# Designing a minibinder for a type VII secretion system-associated protein

The target is a type VII secretion system-associated protein from Pseudonocardiaceae, possibly just one domain of it.

Target sequence: MTTESADRKPVENVELPAGPGDPGEPQRLVLDDHWVFMIDPAWAPGSDDAQPPVEAVVGGWYIGQDGETGMFQPNPDYQPSEPGLPTDPVDAAVQLMVRGDGDGDELLKTLHQVVLGVALDEEGNPVVAPAPDGVPSVLVTTAPAHREQVNAPDWAEVTLRELAEALPDEGIDVLLNPGAPASIRLLATVVKQPARGPVEQTTSAQ

The starting binder has 71 residues: MSKNIIYLQRKGDILKLRLFRYNEDGSKLIDKKEIEIDLKEDENIEEVELDGDKYLIRVFKYGAKIKKLKR

A model of the two together, with the target as the first chain:
Amino acid sequence: MTTESADRKPVENVELPAGPGDPGEPQRLVLDDHWVFMIDPAWAPGSDDAQPPVEAVVGGWYIGQDGETGMFQPNPDYQPSEPGLPTDPVDAAVQLMVRGDGDGDELLKTLHQVVLGVALDEEGNPVVAPAPDGVPSVLVTTAPAHREQVNAPDWAEVTLRELAEALPDEGIDVLLNPGAPASIRLLATVVKQPARGPVEQTTSAQ
Amino acid sequence: MSKNIIYLQRKGDILKLRLFRYNEDGSKLIDKKEIEIDLKEDENIEEVELDGDKYLIRVFKYGAKIKKLKR
Repeated sequence: MTTESADRKPVENVELPAGPGDPGEPQRLVLDDHWVFMIDPAWAPGSDDAQPPVEAVVGGWYIGQDGETGMFQPNPDYQPSEPGLPTDPVDAAVQLMVRGDGDGDELLKTLHQVVLGVALDEEGNPVVAPAPDGVPSVLVTTAPAHREQVNAPDWAEVTLRELAEALPDEGIDVLLNPGAPASIRLLATVVKQPARGPVEQTTSAQ
Repeated sequence: MSKNIIYLQRKGDILKLRLFRYNEDGSKLIDKKEIEIDLKEDENIEEVELDGDKYLIRVFKYGAKIKKLKR
């Protein structure tokens, strides 16, 4: 089920003059809205025209008329067909990072697209526990399926921006998907980096 | 009127995108395209045509953005 939550601009051209740094002309930003669905890697279509069954759909993104990608919307009925298959786009990206094939900038972009779970204690405060390397960290999951590995009485659902705003500037990092084979610790400084749209990737300022 | 759906599926180091264009009520597939991306590259930008409409697709390791070029 899809909720209507896509950001859209009622009036174009405020932020997008046809400047030298723009990756495209303003007219290229006028799109029909559509969906992108992430499909279980083990599923094989029976024909070139075959639609994936709902059981193979991990979830999807809605892309609005302005070309902006909405939040990843997980399929609540999805069960990975094999152990270890990704539960969401961030889990997939973390799996690449763990095997040495990842890209930190891409992981950060992907993190902005997923609703994160933050483990809370009985008083409603984020649980802080040592990561495997001993660094104090808040415990964060990229999908509800990962919560089974974390003994916490409650959870908050947040965006990466909200997490970054709540996190102290130093001393407490973020542990993604504790207990999963693909689990990483993100530095607080990385989590707090400002997000950029598709026009700018990372800071390349002088 | 018509609907575009992209199915994104990772198989090993290859990211497969299947772009399907359906009629207005979603009952009939009227065009399709397949794109394979080697995940060893960081980004890929492809131009595709679906039923006369042109699209620019920017593909990431586990994500995609599609932009329709103005008709």

The site centers on an exposed target strand running from Trp35 to Ile39, which pairs with the binder's first strand. Nearby lie a target loop containing Pro45 and Pro52 and a helical surface containing Leu96 and Glu106.

All structures and binding effects here are predicted by computation, not measured in a laboratory. Each design is built from the best so far, the incumbent, and compared with it.

## 1. Positions 60 and 70

Problem: What happens when the binder's fifth and sixth strands receive Phe60 to Tyr and Lys70 to Pro?

Solution: The predicted effect is neutral, so the incumbent stays. The binder repositions, and Tyr60 trades phenylalanine's contact with target Glu106 for a brush with Gly19. Pro70 meets target Leu29, whereas lysine had no stable partner. Loss and gain may cancel.

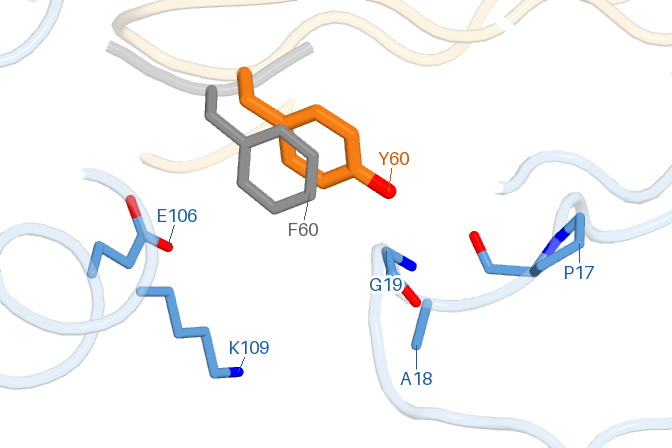
Phe60 to Tyr near target Gly19 and Glu106, with the old side chain gray, the new one orange and target residues blue. Each close-up shows one of several predicted models, with close polar atoms joined by dashes; the discussion ignores those that don't recur across predictions.

## 2. Positions 8 and 65

Problem: How does the binder fare with Leu8 to Lys and Lys65 to Arg?

Solution: The predicted effect is negative. In a shifted pose, Lys8 keeps its backbone hydrogen bonds to target Phe37 and Ile39 but loses leucine's contact with Val36. Position 65, previously peripheral, now sits near target Lys109. Charge beside a nonpolar surface and repulsion between like charges are both plausible costs.

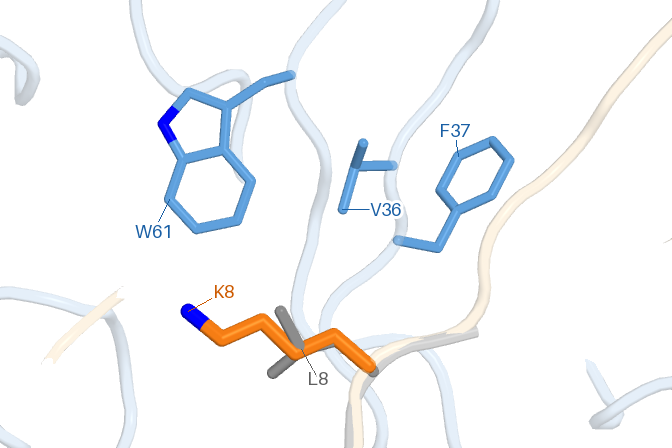
Leu8 to Lys beside target Val36, Phe37 and Trp61.

## 3. Positions 5 and 20

Problem: What follows from Ile5 to Leu and Phe20 to Trp, in the first two strands?

Solution: Together they have a negative predicted effect. Leu5 adds target Leu31 and Gln51 to isoleucine's Phe37 contact, but bulky Trp20 loses phenylalanine's contact with target Asp49. The binder moves, and its Ile6 loses backbone bonding to target Trp35. Disturbed strand pairing may outweigh the gains.

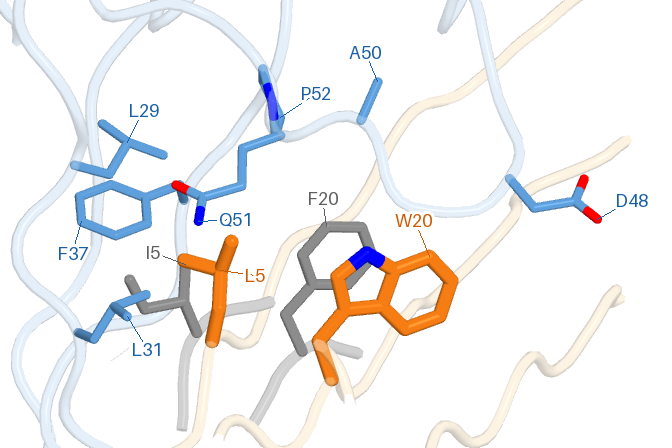
Ile5 to Leu and Phe20 to Trp near target Leu31, Phe37, Asp48 and Ala50.

## 4. Positions 7 and 56

Problem: What do the strand substitutions Tyr7 to Val and Leu56 to Asn do?

Solution: The predicted effect is strongly negative, and the complex cannot be modelled reliably. In the incumbent, Tyr7 lies against target Phe37, Ile39 and Pro52, a patch valine is probably too short to cover. Leu56 has no stable target partner there, but polar asparagine could unsettle the binder's own fold.

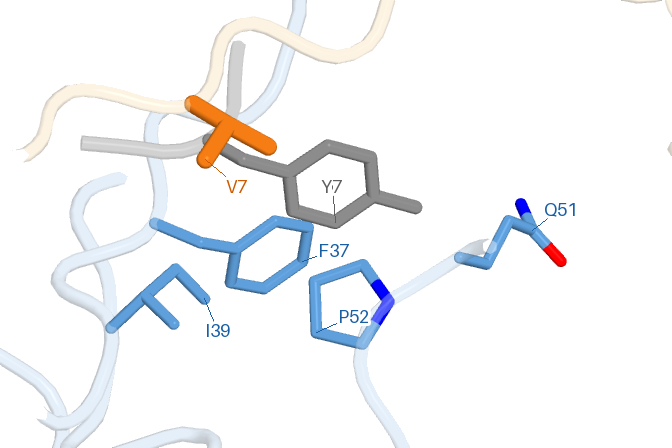
Tyr7 to Val beside target Phe37, Ile39 and Pro52.

## 5. Positions 6 and 29

Problem: How do Ile6 to Val, in the first strand, and Leu29 to Asn, in a loop, affect the binder?

Solution: This pair's predicted effect is negative. Val6 retains the backbone bonds to target Trp35 and Phe37 and the contact with Val36. Asn29 loses leucine's contact with target Asp49, and the changed pose brings binder Asp53 near target Asp32. Lost nonpolar surface or charge repulsion could be responsible.

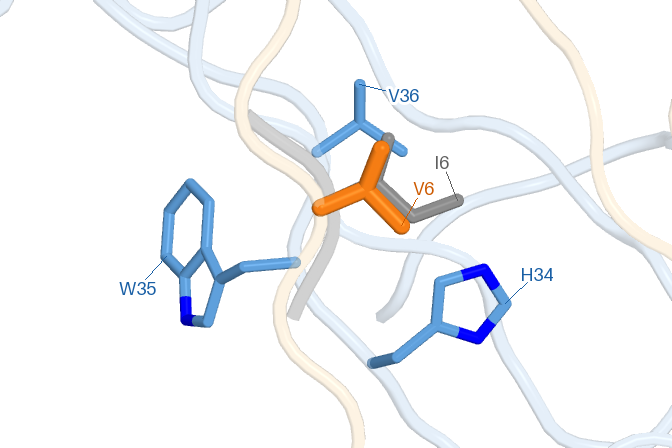
Ile6 to Val beside target His34, Trp35 and Val36.

## 6. Positions 18 and 68

Problem: What comes of Arg18 to Tyr and Lys68 to Leu, in the second and sixth strands?

Solution: The predicted effect is strongly positive, and this design becomes the incumbent. Arg18 touched target Pro45 and bonded to the backbone of Asp48 and Ala50. Tyr18 instead rests against Trp43 and Pro45, whose rings suit an aromatic partner.

Lys68 only skimmed the target, whereas Leu68 lies against target His34 and bonds backbone to backbone with Asp32. As the binder resettles, its Leu8 reaches target Trp61. Better nonpolar fit and added strand pairing probably help, though neither substitution can be credited alone.

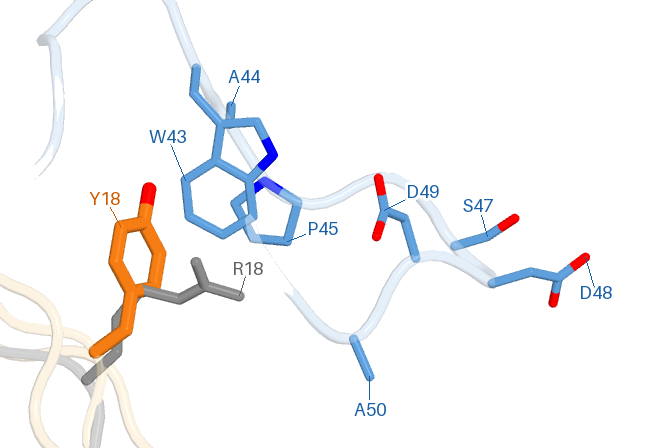
Arg18 to Tyr near target Trp43, Pro45, Asp48 and Ala50.

## 7. Positions 47 and 70

Problem: What happens with Glu47 to Met, in the fourth strand, and Lys70 to Pro?

Solution: A large negative effect is predicted. Neither residue at 47 holds the target, but Lys70 now has a backbone hydrogen bond to target Val30, which disappears with proline as the binder moves. Proline lacks a backbone NH and pairs poorly in strands. That may matter more here than in design 1, when this bond was absent.

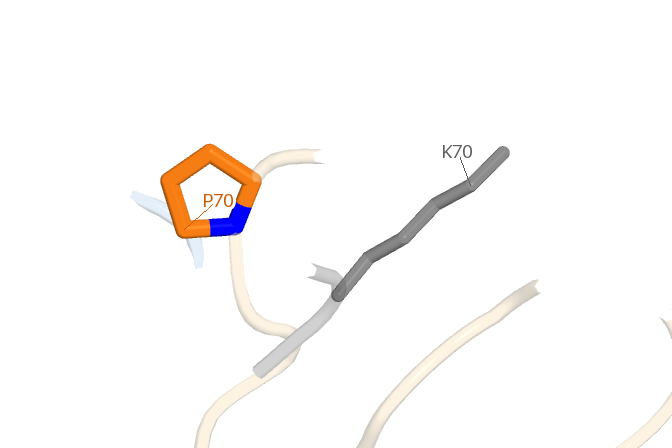
Lys70 to Pro, with the old binder overlaid on the new pose and no target residue near enough to draw.

## 8. Positions 29 and 69

Problem: How does the binder respond to Leu29 to Tyr and, in its sixth strand, Leu69 to Phe?

Solution: The effect is predicted to be negative. Tyr29 exchanges target Ala50 for Gln51 and a hydrogen bond to Asp49. Phe69 keeps target Leu29 and Leu31 and adds Glu12. However, binder Leu8 loses target Trp61, and binder Lys11 loses target Pro41, so the larger rings may compromise the fit elsewhere.

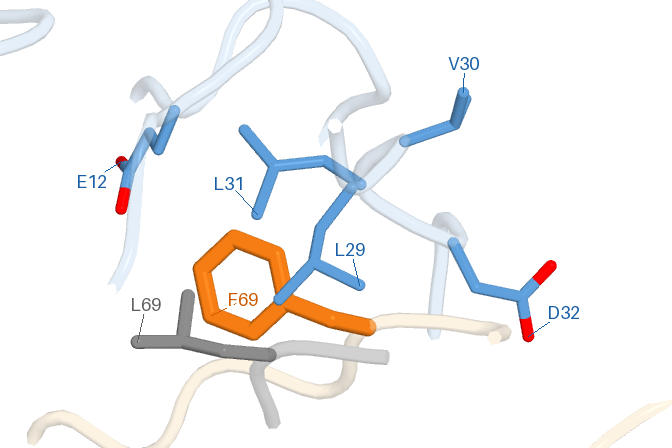
Leu69 to Phe near target Glu12, Leu29 and Leu31.

## 9. Positions 8 and 22

Problem: What do Leu8 to His and Tyr22 to Trp bring to the first two strands?

Solution: Their predicted effect is strongly negative. His8 keeps the backbone pairing and target Met38 but loses Val36 and Trp61. Like lysine earlier, it may be too polar for this spot. Trp22 touches target Gln51 but lacks the hydroxyl with which tyrosine bonded to Ala50's backbone.

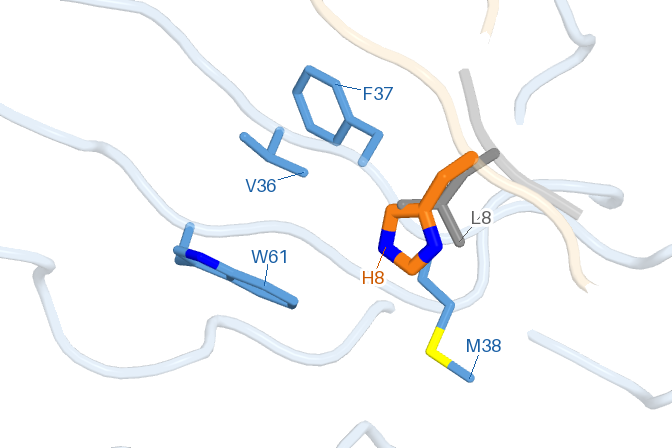
Leu8 to His beside target Val36, Met38 and Trp61.

## 10. Positions 47 and 68

Problem: What is the result of Glu47 to Asp with Leu68 to Met?

Solution: The predicted effect is negative. Position 47 still has no stable target partner, and Met68 preserves leucine's backbone bond to target Asp32 and contact with His34. The contacts do not explain this result.

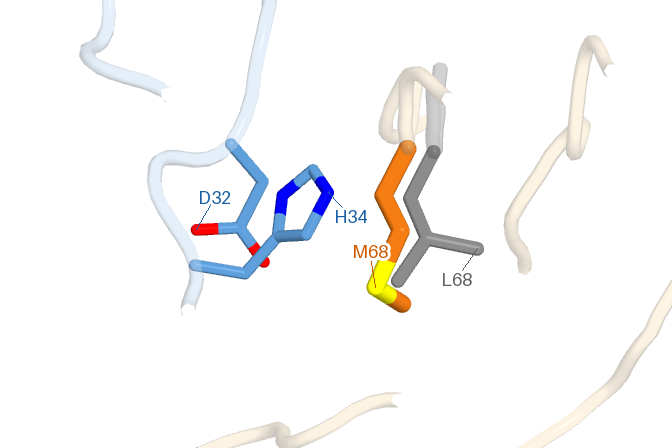
Leu68 to Met beside target Asp32 and His34.

## 11. Positions 7 and 9

Problem: How does the first strand respond to Tyr7 to Asn and Gln9 to Lys?

Solution: The predicted effect is negative and large, with no trustworthy placement for the binder. Asparagine, like valine, probably cannot replace the ring against target Phe37, Ile39 and Pro52. The incumbent's Gln9 touches target Ile39 and Pro41 and bonds to the backbone of Asp40 and Trp43. Glutamine can both donate and accept hydrogen bonds, whereas lysine's side chain only donates.

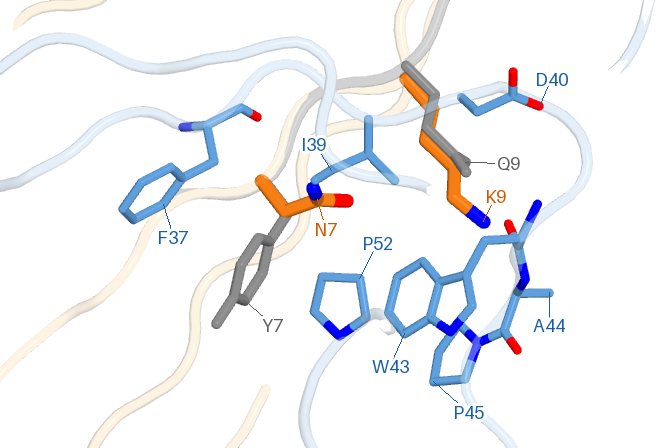
Tyr7 to Asn and Gln9 to Lys, overlaid on the earlier pose near target Phe37, Ile39, Asp40 and Trp43.

## 12. Positions 5 and 71

Problem: What happens with Ile5 to Trp and, at the chain's end, Arg71 to Ile?

Solution: A strongly negative effect is predicted. Both positions keep their target partners, Phe37 and Leu29 respectively. Elsewhere, binder Leu8 loses target Trp61 and binder Phe20 loses target Pro45. Tryptophan's bulk may disturb the fit, but the local contacts offer no clear cause.

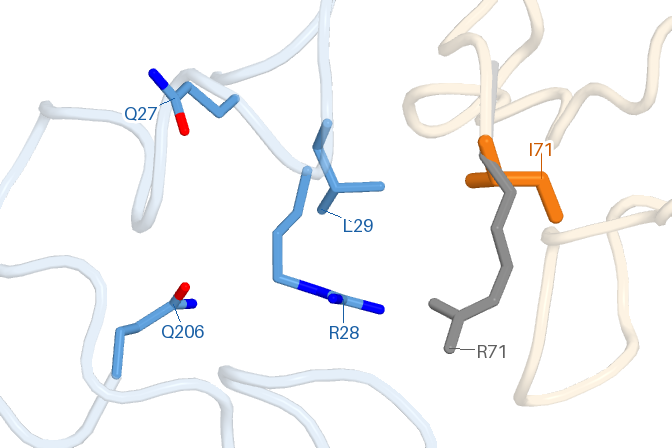
Arg71 to Ile near target Gln27, Arg28 and Leu29.

## 13. Positions 29 and 71

Problem: What follows from the loop substitutions Leu29 to Tyr and Arg71 to Phe?

Solution: Here the predicted effect is strongly negative. Tyr29 leaves target Ala50 for Asp48 and Asp49, and Phe71 loses arginine's contact with target Leu29. The binder repositions, and its Arg10 loses target Ala92 and Leu96. A ring against acidic residues seems poor compensation.

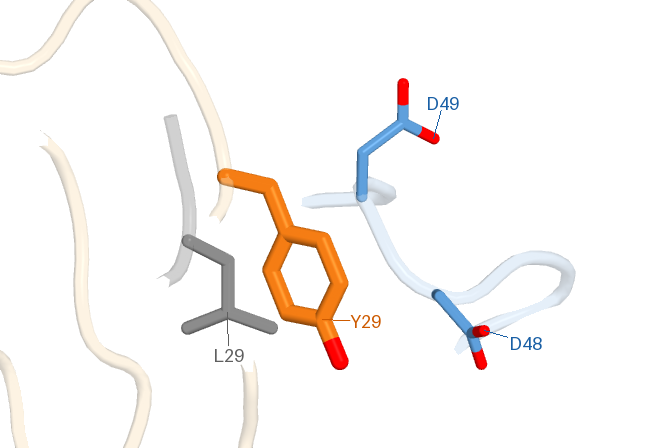
Leu29 to Tyr near target Asp48 and Asp49, with the old binder overlaid on the new pose.

## 14. Positions 29 and 45

Problem: What do Leu29 to Ile and, in the fourth strand, Ile45 to Leu accomplish?

Solution: These swaps have a negative predicted effect. Ile29 only grazes target Ala50, where leucine sat firmly, and binder Tyr22 loses its bond to that residue. Position 45 has no stable target contact either way. Every replacement at 29 has accompanied a decline, suggesting that leucine's shape matters.

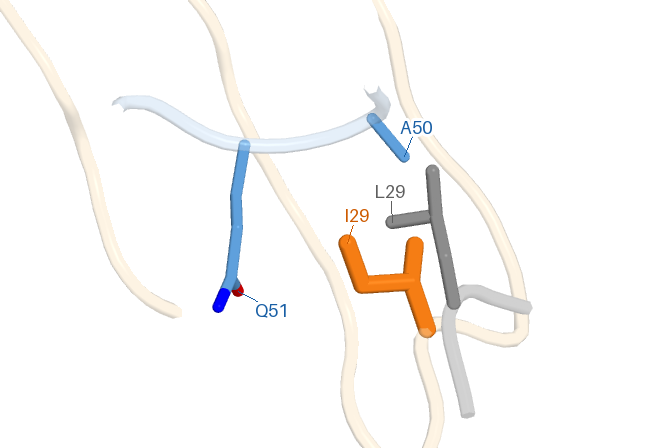
Leu29 to Ile near target Ala50 and Gln51.

## 15. Positions 39 and 64

Problem: How does the binder fare with Leu39 to Glu and Ala64 to Asn, both in loops?

Solution: The predicted effect is positive, making this the incumbent. Glu39, like leucine, only brushes target Leu96. Ala64 scarcely reached target Thr110, but Asn64 rests against it and forms a hydrogen bond, a natural match between amide and hydroxyl.

That bond is the likeliest benefit, though it is not tested alone. The improvement comes despite binder Leu8 losing target Val36, and binder Arg10 losing target Leu96 and its bond to Ala92.

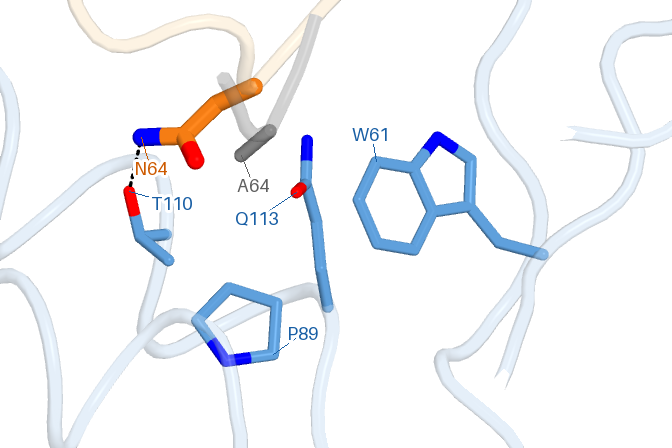
Ala64 to Asn near target Pro89, Thr110 and Gln113.

## 16. Positions 18 and 69

Problem: What comes of Tyr18 to Ile with Leu69 to Val?

Solution: The predicted effect is strongly negative. Ile18 loses the ring's contacts with target Trp43 and Pro45. Val69 keeps target Leu31 but loses Glu12 and Leu29, and binder Arg58's salt bridge to target Glu12 also goes. Both smaller side chains probably fall short of their partners.

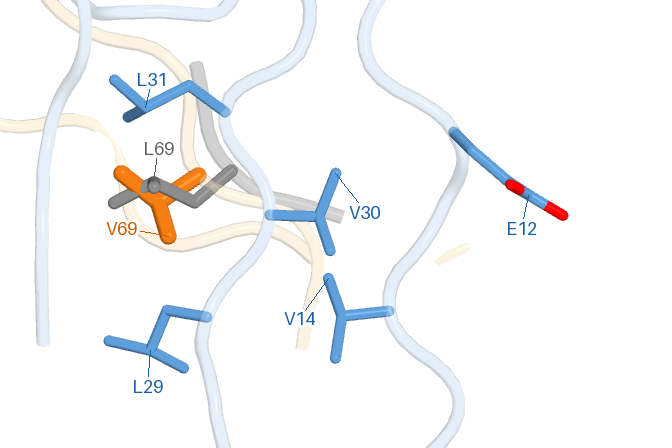
Leu69 to Val near target Glu12, Leu29 and Leu31.

## 17. Positions 45 and 62

Problem: What happens with Ile45 to Val and, in a loop, Tyr62 to Trp?

Solution: The predicted effect is neutral, and the incumbent stays. Val45 loses a faint touch with target Val14. Trp62 keeps target Leu96, Asp103 and Glu106 and adds Ala93, Gly102 and Leu107, but forfeits tyrosine's hydrogen bond to Asp101's backbone. Broader coverage may just offset that loss.

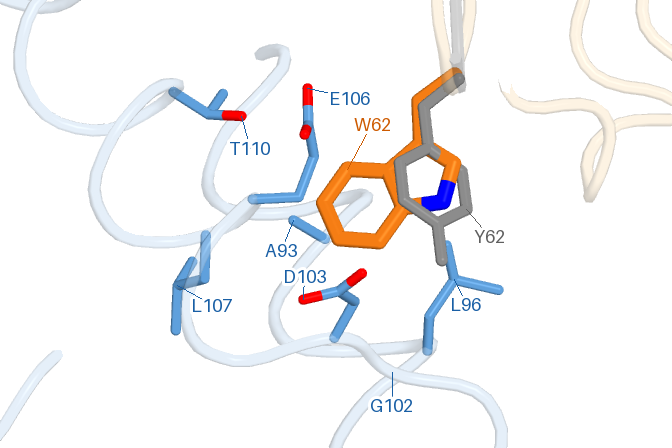
Tyr62 to Trp among target Ala93, Leu96, Asp103, Glu106 and Leu107.

## 18. Positions 5 and 10

Problem: What do Ile5 to Met and Arg10 to Gln do to the first strand?

Solution: A negative effect is predicted. Gln10 keeps arginine's contact with target Ala92, but Met5 has only a glancing touch with target Phe37. Since leucine and tryptophan also accompanied declines, position 5 may favor isoleucine's compact, strand-friendly branching.

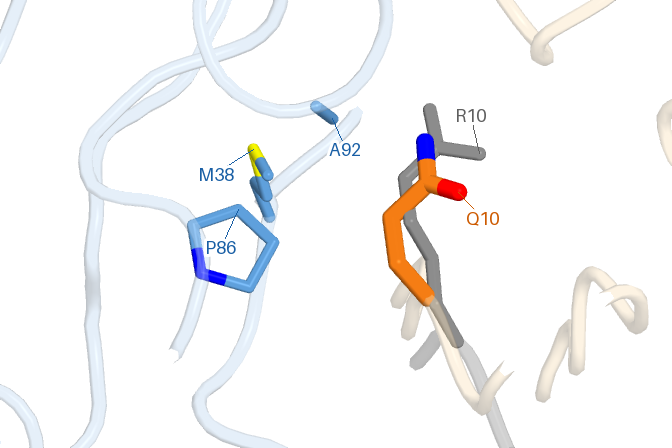
Arg10 to Gln near target Met38, Pro86 and Ala92.

## What this target wants

The best design is design 15, which carries Arg18 to Tyr, Leu39 to Glu, Ala64 to Asn and Lys68 to Leu. Its interface is modelled with confidence, and its predicted binding is far better than the starting binder's.

Final sequence: MSKNIIYLQRKGDILKLYLFRYNEDGSKLIDKKEIEIDEKEDENIEEVELDGDKYLIRVFKYGNKIKLLKR

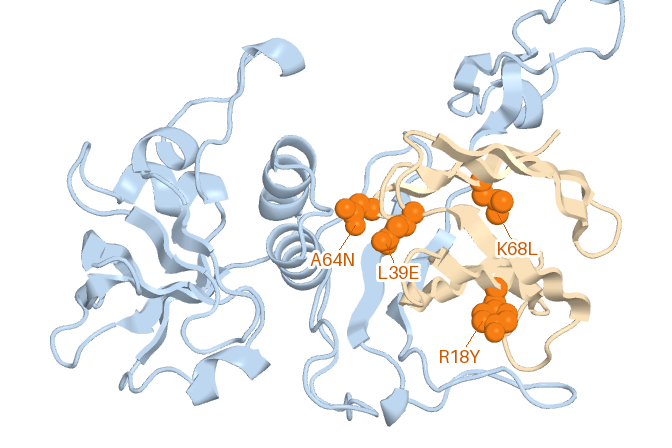
The final complex, with the target pale blue, the binder pale orange and side chains that differ from the start as orange spheres.

The predictions favor backbone pairing in two places: binder Ile6 and Leu8 with target Trp35, Phe37 and Ile39, and binder Leu68 and Lys70 with target Asp32 and Val30. They favor binder tyrosines at 7, over target Phe37, Ile39 and Pro52, and at 18, against target Trp43 and Pro45. Aliphatic side chains suit binder Ile5, Leu8, Leu68 and Leu69, while either tyrosine or tryptophan serves at 62.

The favored polar contacts have specific partners: binder Gln9 with the backbone of target Asp40 and Trp43, binder Asn64 with target Thr110, and binder Arg58 with target Glu12.

The predictions disfavor smaller residues at binder positions 7, 18 and 69, polar ones at 8, replacements for Ile5 or Leu29, and proline at 70 once that backbone is paired. Because substitutions come in pairs, each preference remains an inference.